The target was a tail assembly chaperone, possibly a single domain of it: MSDNNAQNQNDALITDFKARLAERAKSRYPTGTLIRFNRKDDKGVKRKYAALFAAKRWWTTSVVRGIALMSDQQFFDMLASDEVTKVEVATDFQRIK

The starting binder was a nanobody of 118 residues, numbered sequentially rather than by an antibody scheme: QVKLEESGGGLVQAGGSLRLSCAASGRTISIYDMGWFRQTPGKERELVAAILAILGSTHYADSVKGRFTISRDNAKSTVYLQMNSLKPEDTAVYYCAALLRYSSTAYWGPGTQVTVSS

A model of the two together, with the target as the first chain:
């Protein structure tokens, strides 16, 4: 619901927010950044997905679908949807060999 | 939609410390770029610190580097601003903001007053 007039009056602040972060966001993710998440399909079935960041794109897959190549914008739009839950990023690996 | 509420502001002596909290409700904050802004009367809001979505990379205004630390607790849907070595010029209303990186819509808290006396 977007009936808050204060939010609409802050468009200039949004532009400044983005501008000040632009230099900090130049190198958003190292190649190899790995994200897991759940996503519901159109029949309400939750499936597990993984996405790998490489070559400035997200390579997204699950057990039942092929690889989808997504821009960063497409990826974030998907993560913001109500169909996506349990978004996790890999930060550590345990060596087993 | 995300609803933000700041807490932890107040009156503190110069050289003192405060920790601000920004509690988010509605959605997980890990996919938002989160920031703290501050505003003094008659001036525009300025970005103080930011923590980026997903990996949590941080940014600080030059005037607060080394004194302030932004952090995030995804389990509590809360962003913190630890403010150390406070100066009278840090006196302001501090606002928490959340932005999806490619969105034209930001969410703002109502703000919390920080007053640093000499």
């Amino acid at each position: 619901m977007s009936d808050n007039n204060a939010q609409n009056q802050n468009d200039a602040l949004i532009t400044d927010f983005k501008a000040r972060l632009a230099e900090r966001a130049k190198s958003r993710y190292p190649t190899g950044t790995l994200i897991r998440f759940n996503r519901k399909d159109d029949k309400g079935v939750k499936r597990k997905y993984a996405a790998l960041f490489a070559a400035k794109r997200w390579w997204t897959t699950s057990v039942v679908r092929g690889i989808a190549l997504m821009s960063d914008q497409q990826f974030f739009d998907m993560l913001a949807s109500d169909e996506v839950t349990k978004v996790e990023v890999a930060t550590d690996f345990q060596r087993i060999k | 939609q995300v609803k933000l509420e700041e807490s932890g502001g107040g009156l503190v002596q110069a050289g003192g410390s405060l920790r601000l909290s920004c509690a988010a409700s509605g959605r997980t904050i890990s996919i938002y770029d989160m920031g703290w802004f501050r505003q003094t009367p008659g001036k525009e809001r300025e970005l103080v610190a930011a923590i980026l979505a997903i990996l949590g990379s941080t940014h600080y205004a030059d005037s607060v580097k080394g004194r302030f630390t932004i952090s995030r607790d995804n389990a509590k849907s809360t962003v913190y601003l630890q403010m150390n070595s406070l100066k009278p010029e840090d006196t302001a209303v501090y606002y928490c903001a959340a932005l999806l990186r490619y969105s034209s819509t930001a969410y703002w808290g109502p703000g919390t007053q920080v007053t640093v006396s000499s």

The site spanned two helical stretches of the target, one carrying Asn10, Leu13, Ile14, Phe17, Lys18 and Leu21, the other Asp72, Gln73, Phe76, Asp77, Leu79 and Ala80. Nearby lay loops bearing Arg28, Tyr29, Val87 and Val89. Every structure and outcome here was computed, and none was measured in an experiment.

We began with Ile54Leu in CDR2 and Leu100Tyr in CDR3, and the modelled interface improved. Like the isoleucine, Leu54 lay against the target's Tyr29 and Phe76, but it traded Val89 for Leu79, while the binder's Leu55 picked up Thr33 and Val89. At position 100, leucine had simply rested on the target's Ala80. Tyrosine packed against Phe76 and hydrogen-bonded to Asp77 and to the backbone of both residues. An aromatic ring with a hydroxyl plausibly suited this partly greasy, partly polar surface, although the two changes could not be credited separately. This mutant became the incumbent, the design to beat.

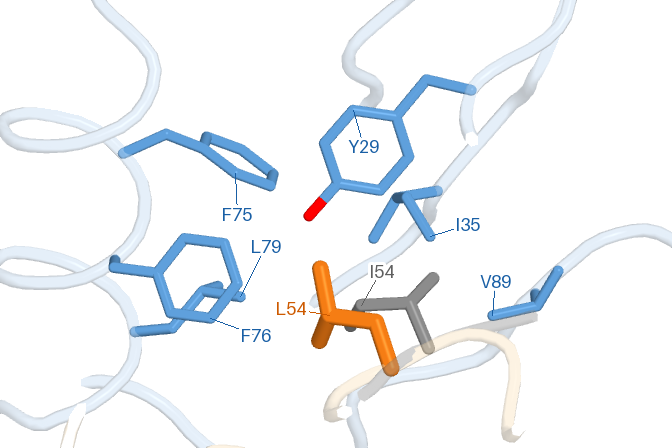
Ile54Leu is shown near the target's Tyr29, Phe76, Leu79 and Val89, with the old side chain gray, the new one orange and target residues blue. Throughout, dashed lines are the polar contacts of just the one model drawn; only those that persist from model to model count as bonds in the text.

Tyr102Arg with Ala106Ser, both in CDR3, was predicted to impair binding severely. Tyr102 had hydrogen-bonded to the target's Asp72 and lain along Asp72, Gln73 and Phe76, while Ala106 had touched Ile14. The mutant could not be placed reliably on the target, so there were no new contacts to read. Arginine might seem a natural partner for an aspartate, but it lacks the aromatic ring, and serine put a polar group beside a hydrophobic residue. Either could have been responsible.

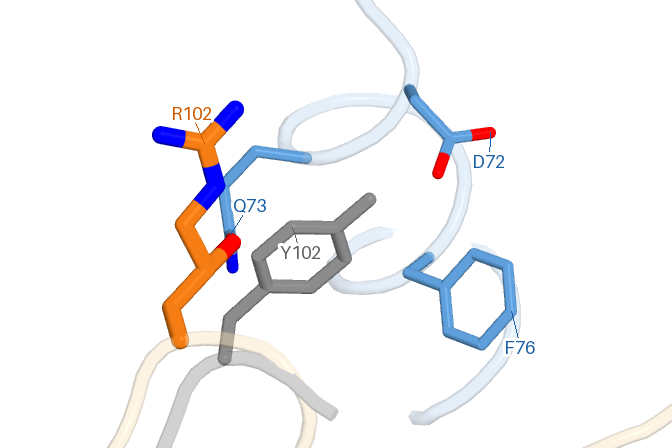
Tyr102Arg is shown with the target's Asp72, Gln73 and Phe76.

With Ile31Trp in CDR1 and Arg101Val in CDR3, the modelled interface deteriorated sharply. In the incumbent, Ile31 sat against the target's Leu79 and Ala80, and Arg101 made a hydrogen bond to Tyr29 and a salt bridge to Asp72. Again no trustworthy binding position emerged. Valine could supply neither polar interaction, and tryptophan may have been too bulky, but the pairing left the cause open.

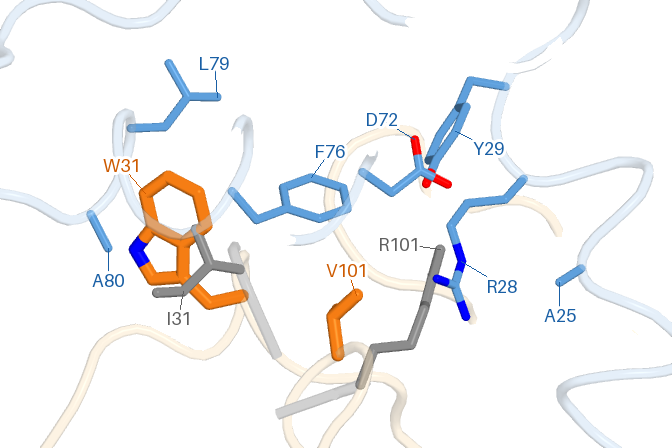
Arg101Val and Ile31Trp are shown with the target's Tyr29, Asp72, Phe76, Leu79 and Ala80.

Thr28Trp, in CDR1, was predicted to improve binding. The threonine had made no consistent contact, whereas tryptophan reached the target's Leu79 and Val87, and the binder's Ile31 now also met Phe76. The large ring apparently covered hydrophobic surface that a short side chain could not reach, at no evident cost. Trp28 was carried forward in the new incumbent.

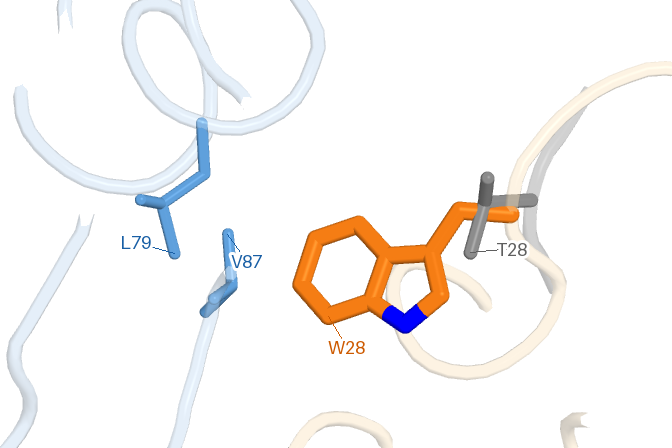
Thr28Trp is shown with the target's Leu79 and Val87.

Gly35Ser, at the end of CDR1, left the modelled interface about as good as before. Glycine had only grazed the target's Phe17, and serine made firmer contact with it. A small polar side chain probably had little to offer that nonpolar ring, and the incumbent stayed.

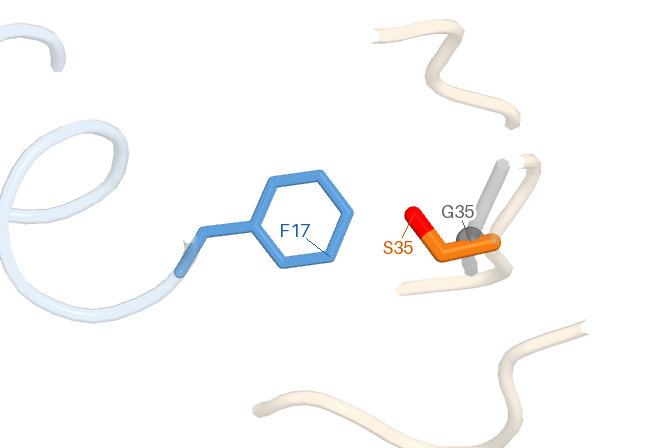
Gly35Ser is shown beside the target's Phe17.

Next came Ser57Gly in CDR2 with Tyr100Leu, and the modelled interface deteriorated greatly. Position 57 had no lasting contact before or after. The restored leucine gave up the tyrosine's packing and hydrogen bonds at the target's Phe76 and Asp77 and found nothing stable in exchange. The whole binder shifted: its Asp33 gained a salt bridge to the target's Arg28, but Trp28 left Leu79 and Val87, and Ile31 left Phe76. This suggested that Tyr100 helped hold the binder in place, though glycine might also have loosened CDR2.

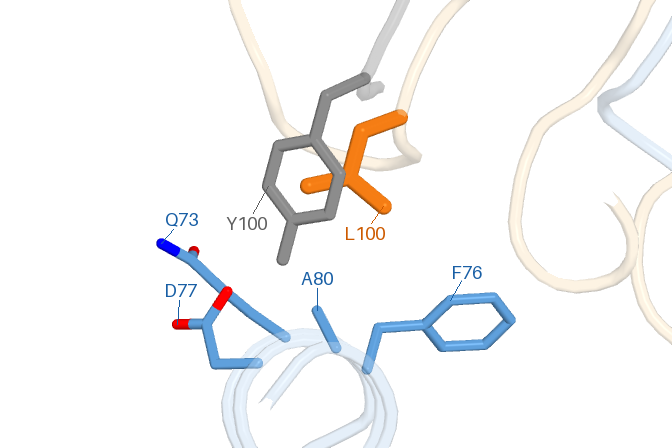
Tyr100Leu is shown with the target's Gln73, Phe76, Asp77 and Ala80.

Tyr100His alone was predicted to impair binding heavily. Histidine merely brushed the target's Lys18 and Asp77, without the packing on Phe76 or the hydrogen bonds. Since nothing else had changed, this was direct evidence that the tyrosine mattered. Histidine is also aromatic and can form hydrogen bonds, so tyrosine's longer reach and larger nonpolar face were probably what counted.

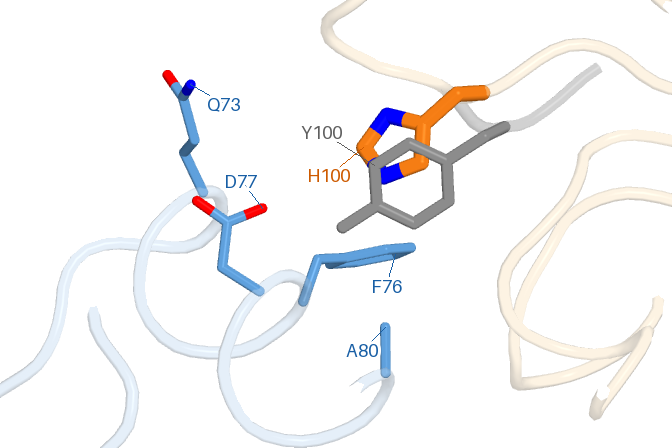
Tyr100His is shown with the target's Gln73, Phe76, Asp77 and Ala80.

The modelled interface deteriorated badly when Leu54Tyr in CDR2 was combined with Leu99Arg in CDR3. Leu54 had nestled among the target's Tyr29, Phe76 and Leu79, and Leu99 had lain against Phe17 and Lys18. No dependable arrangement of the complex was found. Tyrosine may have crowded the first site, or arginine may have brought an unwelcome positive charge close to Lys18; this mutant could not distinguish the two.

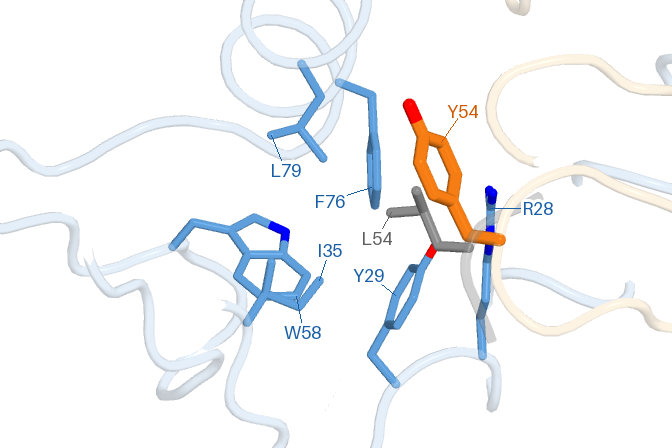
Leu54Tyr is shown among the target's Tyr29, Ile35, Trp58, Phe76 and Leu79.

Ser104Asn, in CDR3, made no appreciable difference to predicted binding. Serine had skimmed the target's Ile14 and Lys18, and asparagine formed a hydrogen bond to Lys18. Such a bond to a flexible lysine may do little more than replace one to water. The change was not kept.

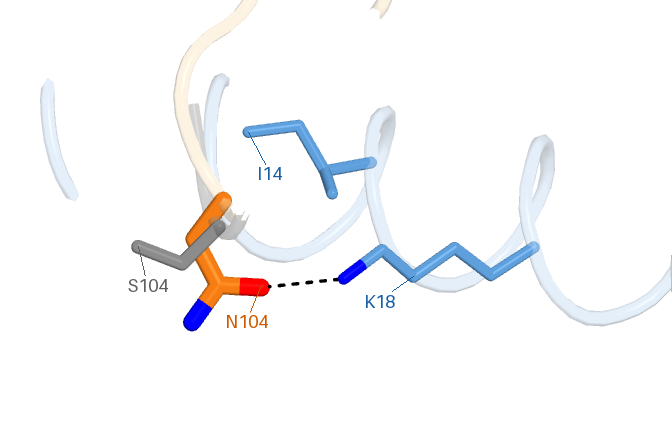
Ser104Asn is shown with the target's Ile14 and Lys18.

With Gly35Pro, the modelled interface improved. Proline packed against the target's Phe17, which glycine had scarcely reached, and the surroundings rearranged. The binder's Asp33 and Ala50 joined in on Phe17, and its Arg45 hydrogen-bonded to Asn10. In return, the binder's Ile31, Phe37 and Leu47 lost their respective contacts with Leu79, Phe17 and Arg20. Serine had also reached Phe17 without benefit, so contact alone was not the explanation. Proline's nonpolar ring, or its restraint on the backbone, was the likelier reason. This mutant took over as the incumbent.

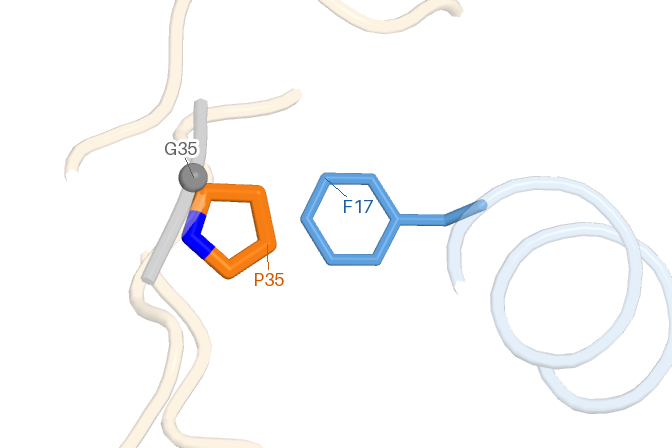
Gly35Pro is shown beside the target's Phe17.

Ala50Tyr, in CDR2, left predicted binding essentially level. Tyrosine kept alanine's contact with the target's Phe17 and added Leu21. The binder's Leu47, Leu99 and Ala106 gained contacts with Arg20, Lys18 and Ile14, respectively, but Tyr100 lost a backbone hydrogen bond to Lys18. Gains and losses may have cancelled, and the alanine stayed.

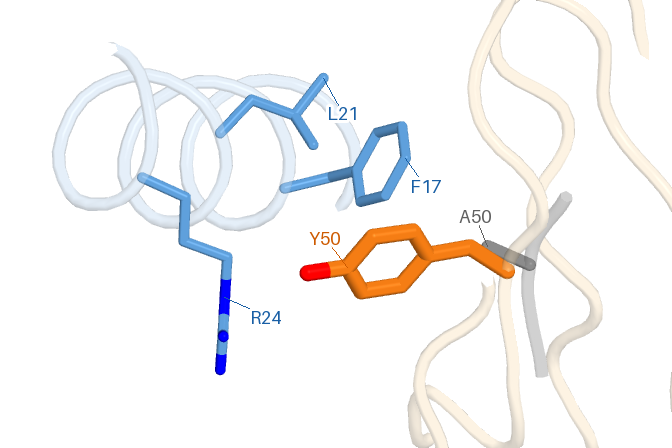
Ala50Tyr is shown with the target's Phe17, Leu21 and Arg24.

Pairing Ala50Tyr with Leu99Met likewise neither improved nor impaired predicted binding. Tyr50 again covered the target's Phe17 and Leu21, this time also hydrogen-bonding to Arg24. Methionine lay against Ile14 and Phe17, just as leucine did in the incumbent. Position 99 therefore seemed to accept another hydrophobic side chain of similar size, but neither change was adopted.

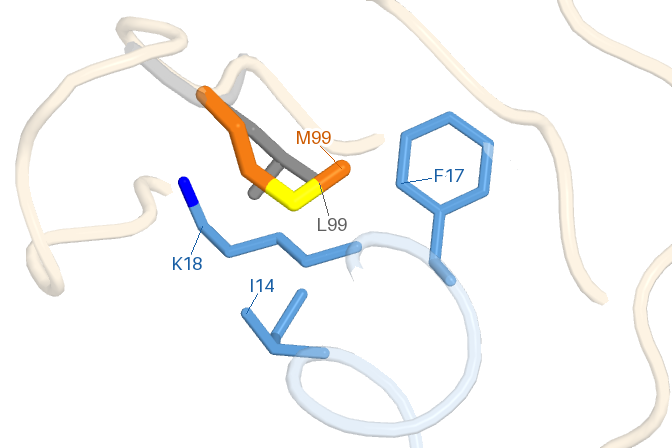
Leu99Met is shown with the target's Ile14, Phe17 and Lys18.

After Ala97Tyr and Ala106Val, both in CDR3, the modelled interface was no better or worse. Ala97 had made no regular contact, while tyrosine hydrogen-bonded to the target's Asn10 and packed against Asn10 and Ile14. Valine firmed up Ala106's faint touch on Ile14. However, the binder's Arg45 lost its bond to Asn10, and its Trp108 lost both Asn10 and Ile14. The new side chains appeared to take over surface that was already covered, and the incumbent stood.

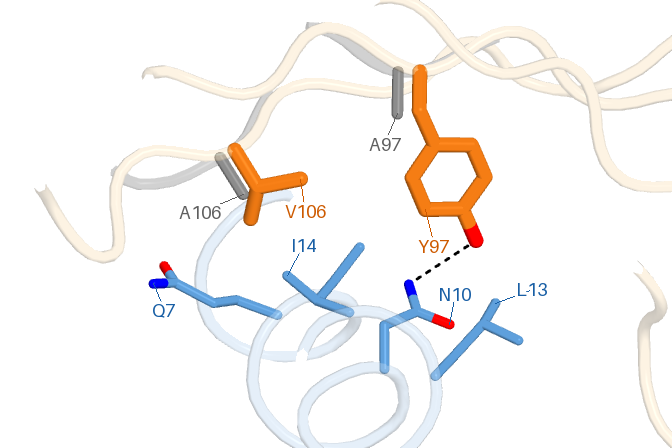
Ala97Tyr and Ala106Val are shown with the target's Gln7, Asn10, Leu13 and Ile14.

Predicted binding held steady with Leu52Tyr in CDR2. Leucine had touched the target's Leu21, and tyrosine spread across Phe17, Leu21, Arg24, Lys26 and Ser27. The contacts did not explain why this wider footprint brought no gain. The leucine was retained.

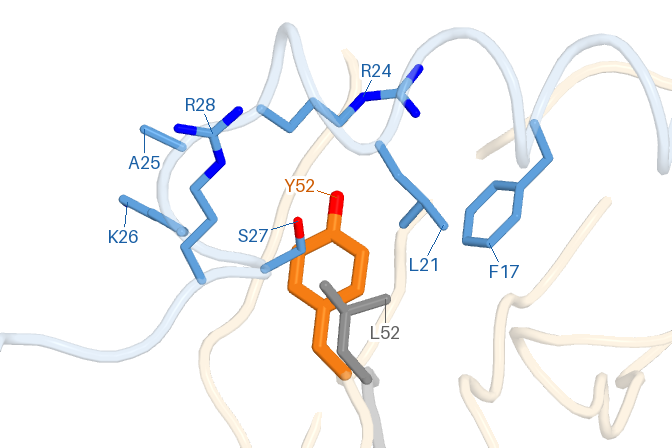
Leu52Tyr is shown with the target's Phe17, Leu21, Arg24, Lys26 and Ser27.

Leu99Val together with Tyr102Leu was predicted to impair binding. The shorter valine kept the target's Ile14 but lost Phe17. Leu102 only grazed Lys18, abandoning the tyrosine's hydrogen bond to Asp72 and its packing along Asp72, Gln73 and Phe76. The binder's Arg45, Tyr100 and Arg101 also lost hydrogen bonds, and gains elsewhere, including a salt bridge from its Asp33 to the target's Arg28, evidently did not compensate. Both mutants lacking Tyr102 had now fared poorly, though each carried a second change.

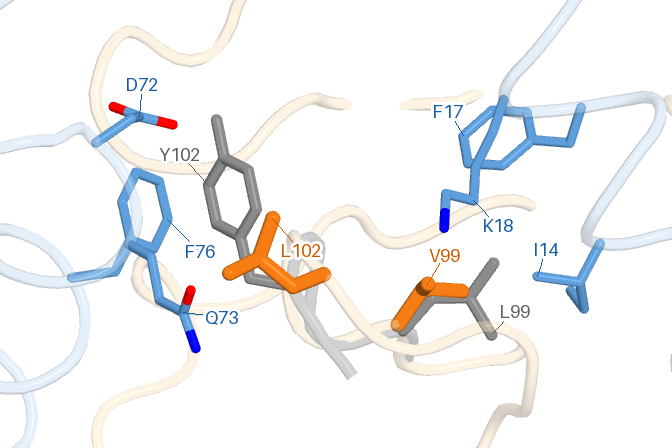
Tyr102Leu and Leu99Val are shown with the target's Ile14, Phe17, Lys18, Asp72, Gln73 and Phe76.

Ile31Thr, in CDR1, made the modelled interface deteriorate. Isoleucine had packed against the target's Phe76 and Ala80. Threonine met Leu79 instead, and the binder's Trp28 lost its own contact with that residue. A smaller, more polar side chain probably fitted this hydrophobic patch less well, so Ile31 stayed.

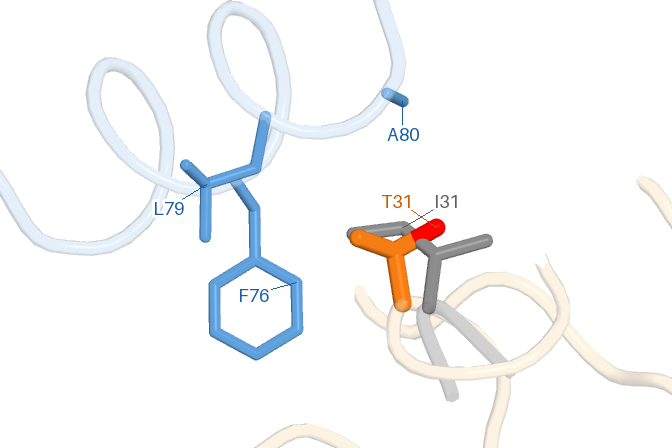
Ile31Thr is shown with the target's Phe76, Leu79 and Ala80.

The best design overall carried Thr28Trp, Gly35Pro, Ile54Leu and Leu100Tyr. Its modelled interface was confidently placed and far better than the starting one, and its sequence was: QVKLEESGGGLVQAGGSLRLSCAASGRWISIYDMPWFRQTPGKERELVAAILALLGSTHYADSVKGRFTISRDNAKSTVYLQMNSLKPEDTAVYYCAALYRYSSTAYWGPGTQVTVSS

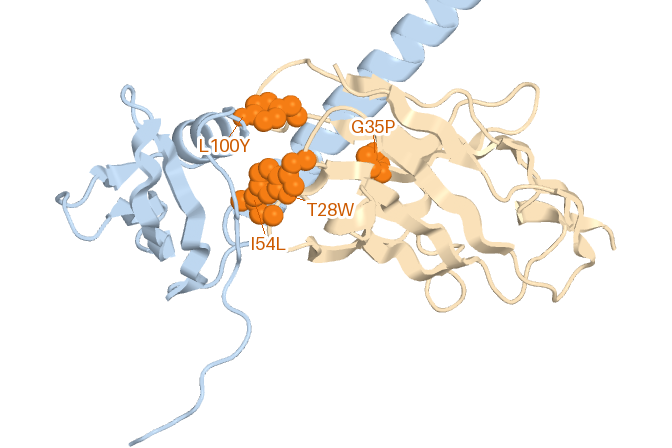
The final complex is shown with the target pale blue, the binder pale orange and the side chains that differ from the start as orange spheres.

So what did this target want? The predictions favored a binder that surrounded the target's Phe76 with nonpolar packing and met the neighboring aspartates with polar groups. Tyr100 was the clearest requirement, combining a ring on Phe76 with a hydrogen bond to Asp77. Tyr102 and Arg101 engaged Asp72 and looked worth preserving, though neither was changed alone. The adjoining hydrophobic surface favored a large aromatic residue at binder position 28 and a medium aliphatic one at 31, and it accommodated leucine at 54. Against the target's Phe17, the predictions favored proline at binder position 35 and accepted leucine or methionine at 99.

They argued against histidine at 100 and threonine at 31. From paired changes only, they also cautioned against leucine at 100, replacing Arg101 or Tyr102, bulky rings at 31 or 54, and a charged or shorter residue at 99. Larger side chains at 50, 52, 97, 104 and 106 added contacts without improving predicted binding. The predictions favored reaching uncovered hydrophobic surface while keeping the CDR3 contacts around the target's Phe76 intact.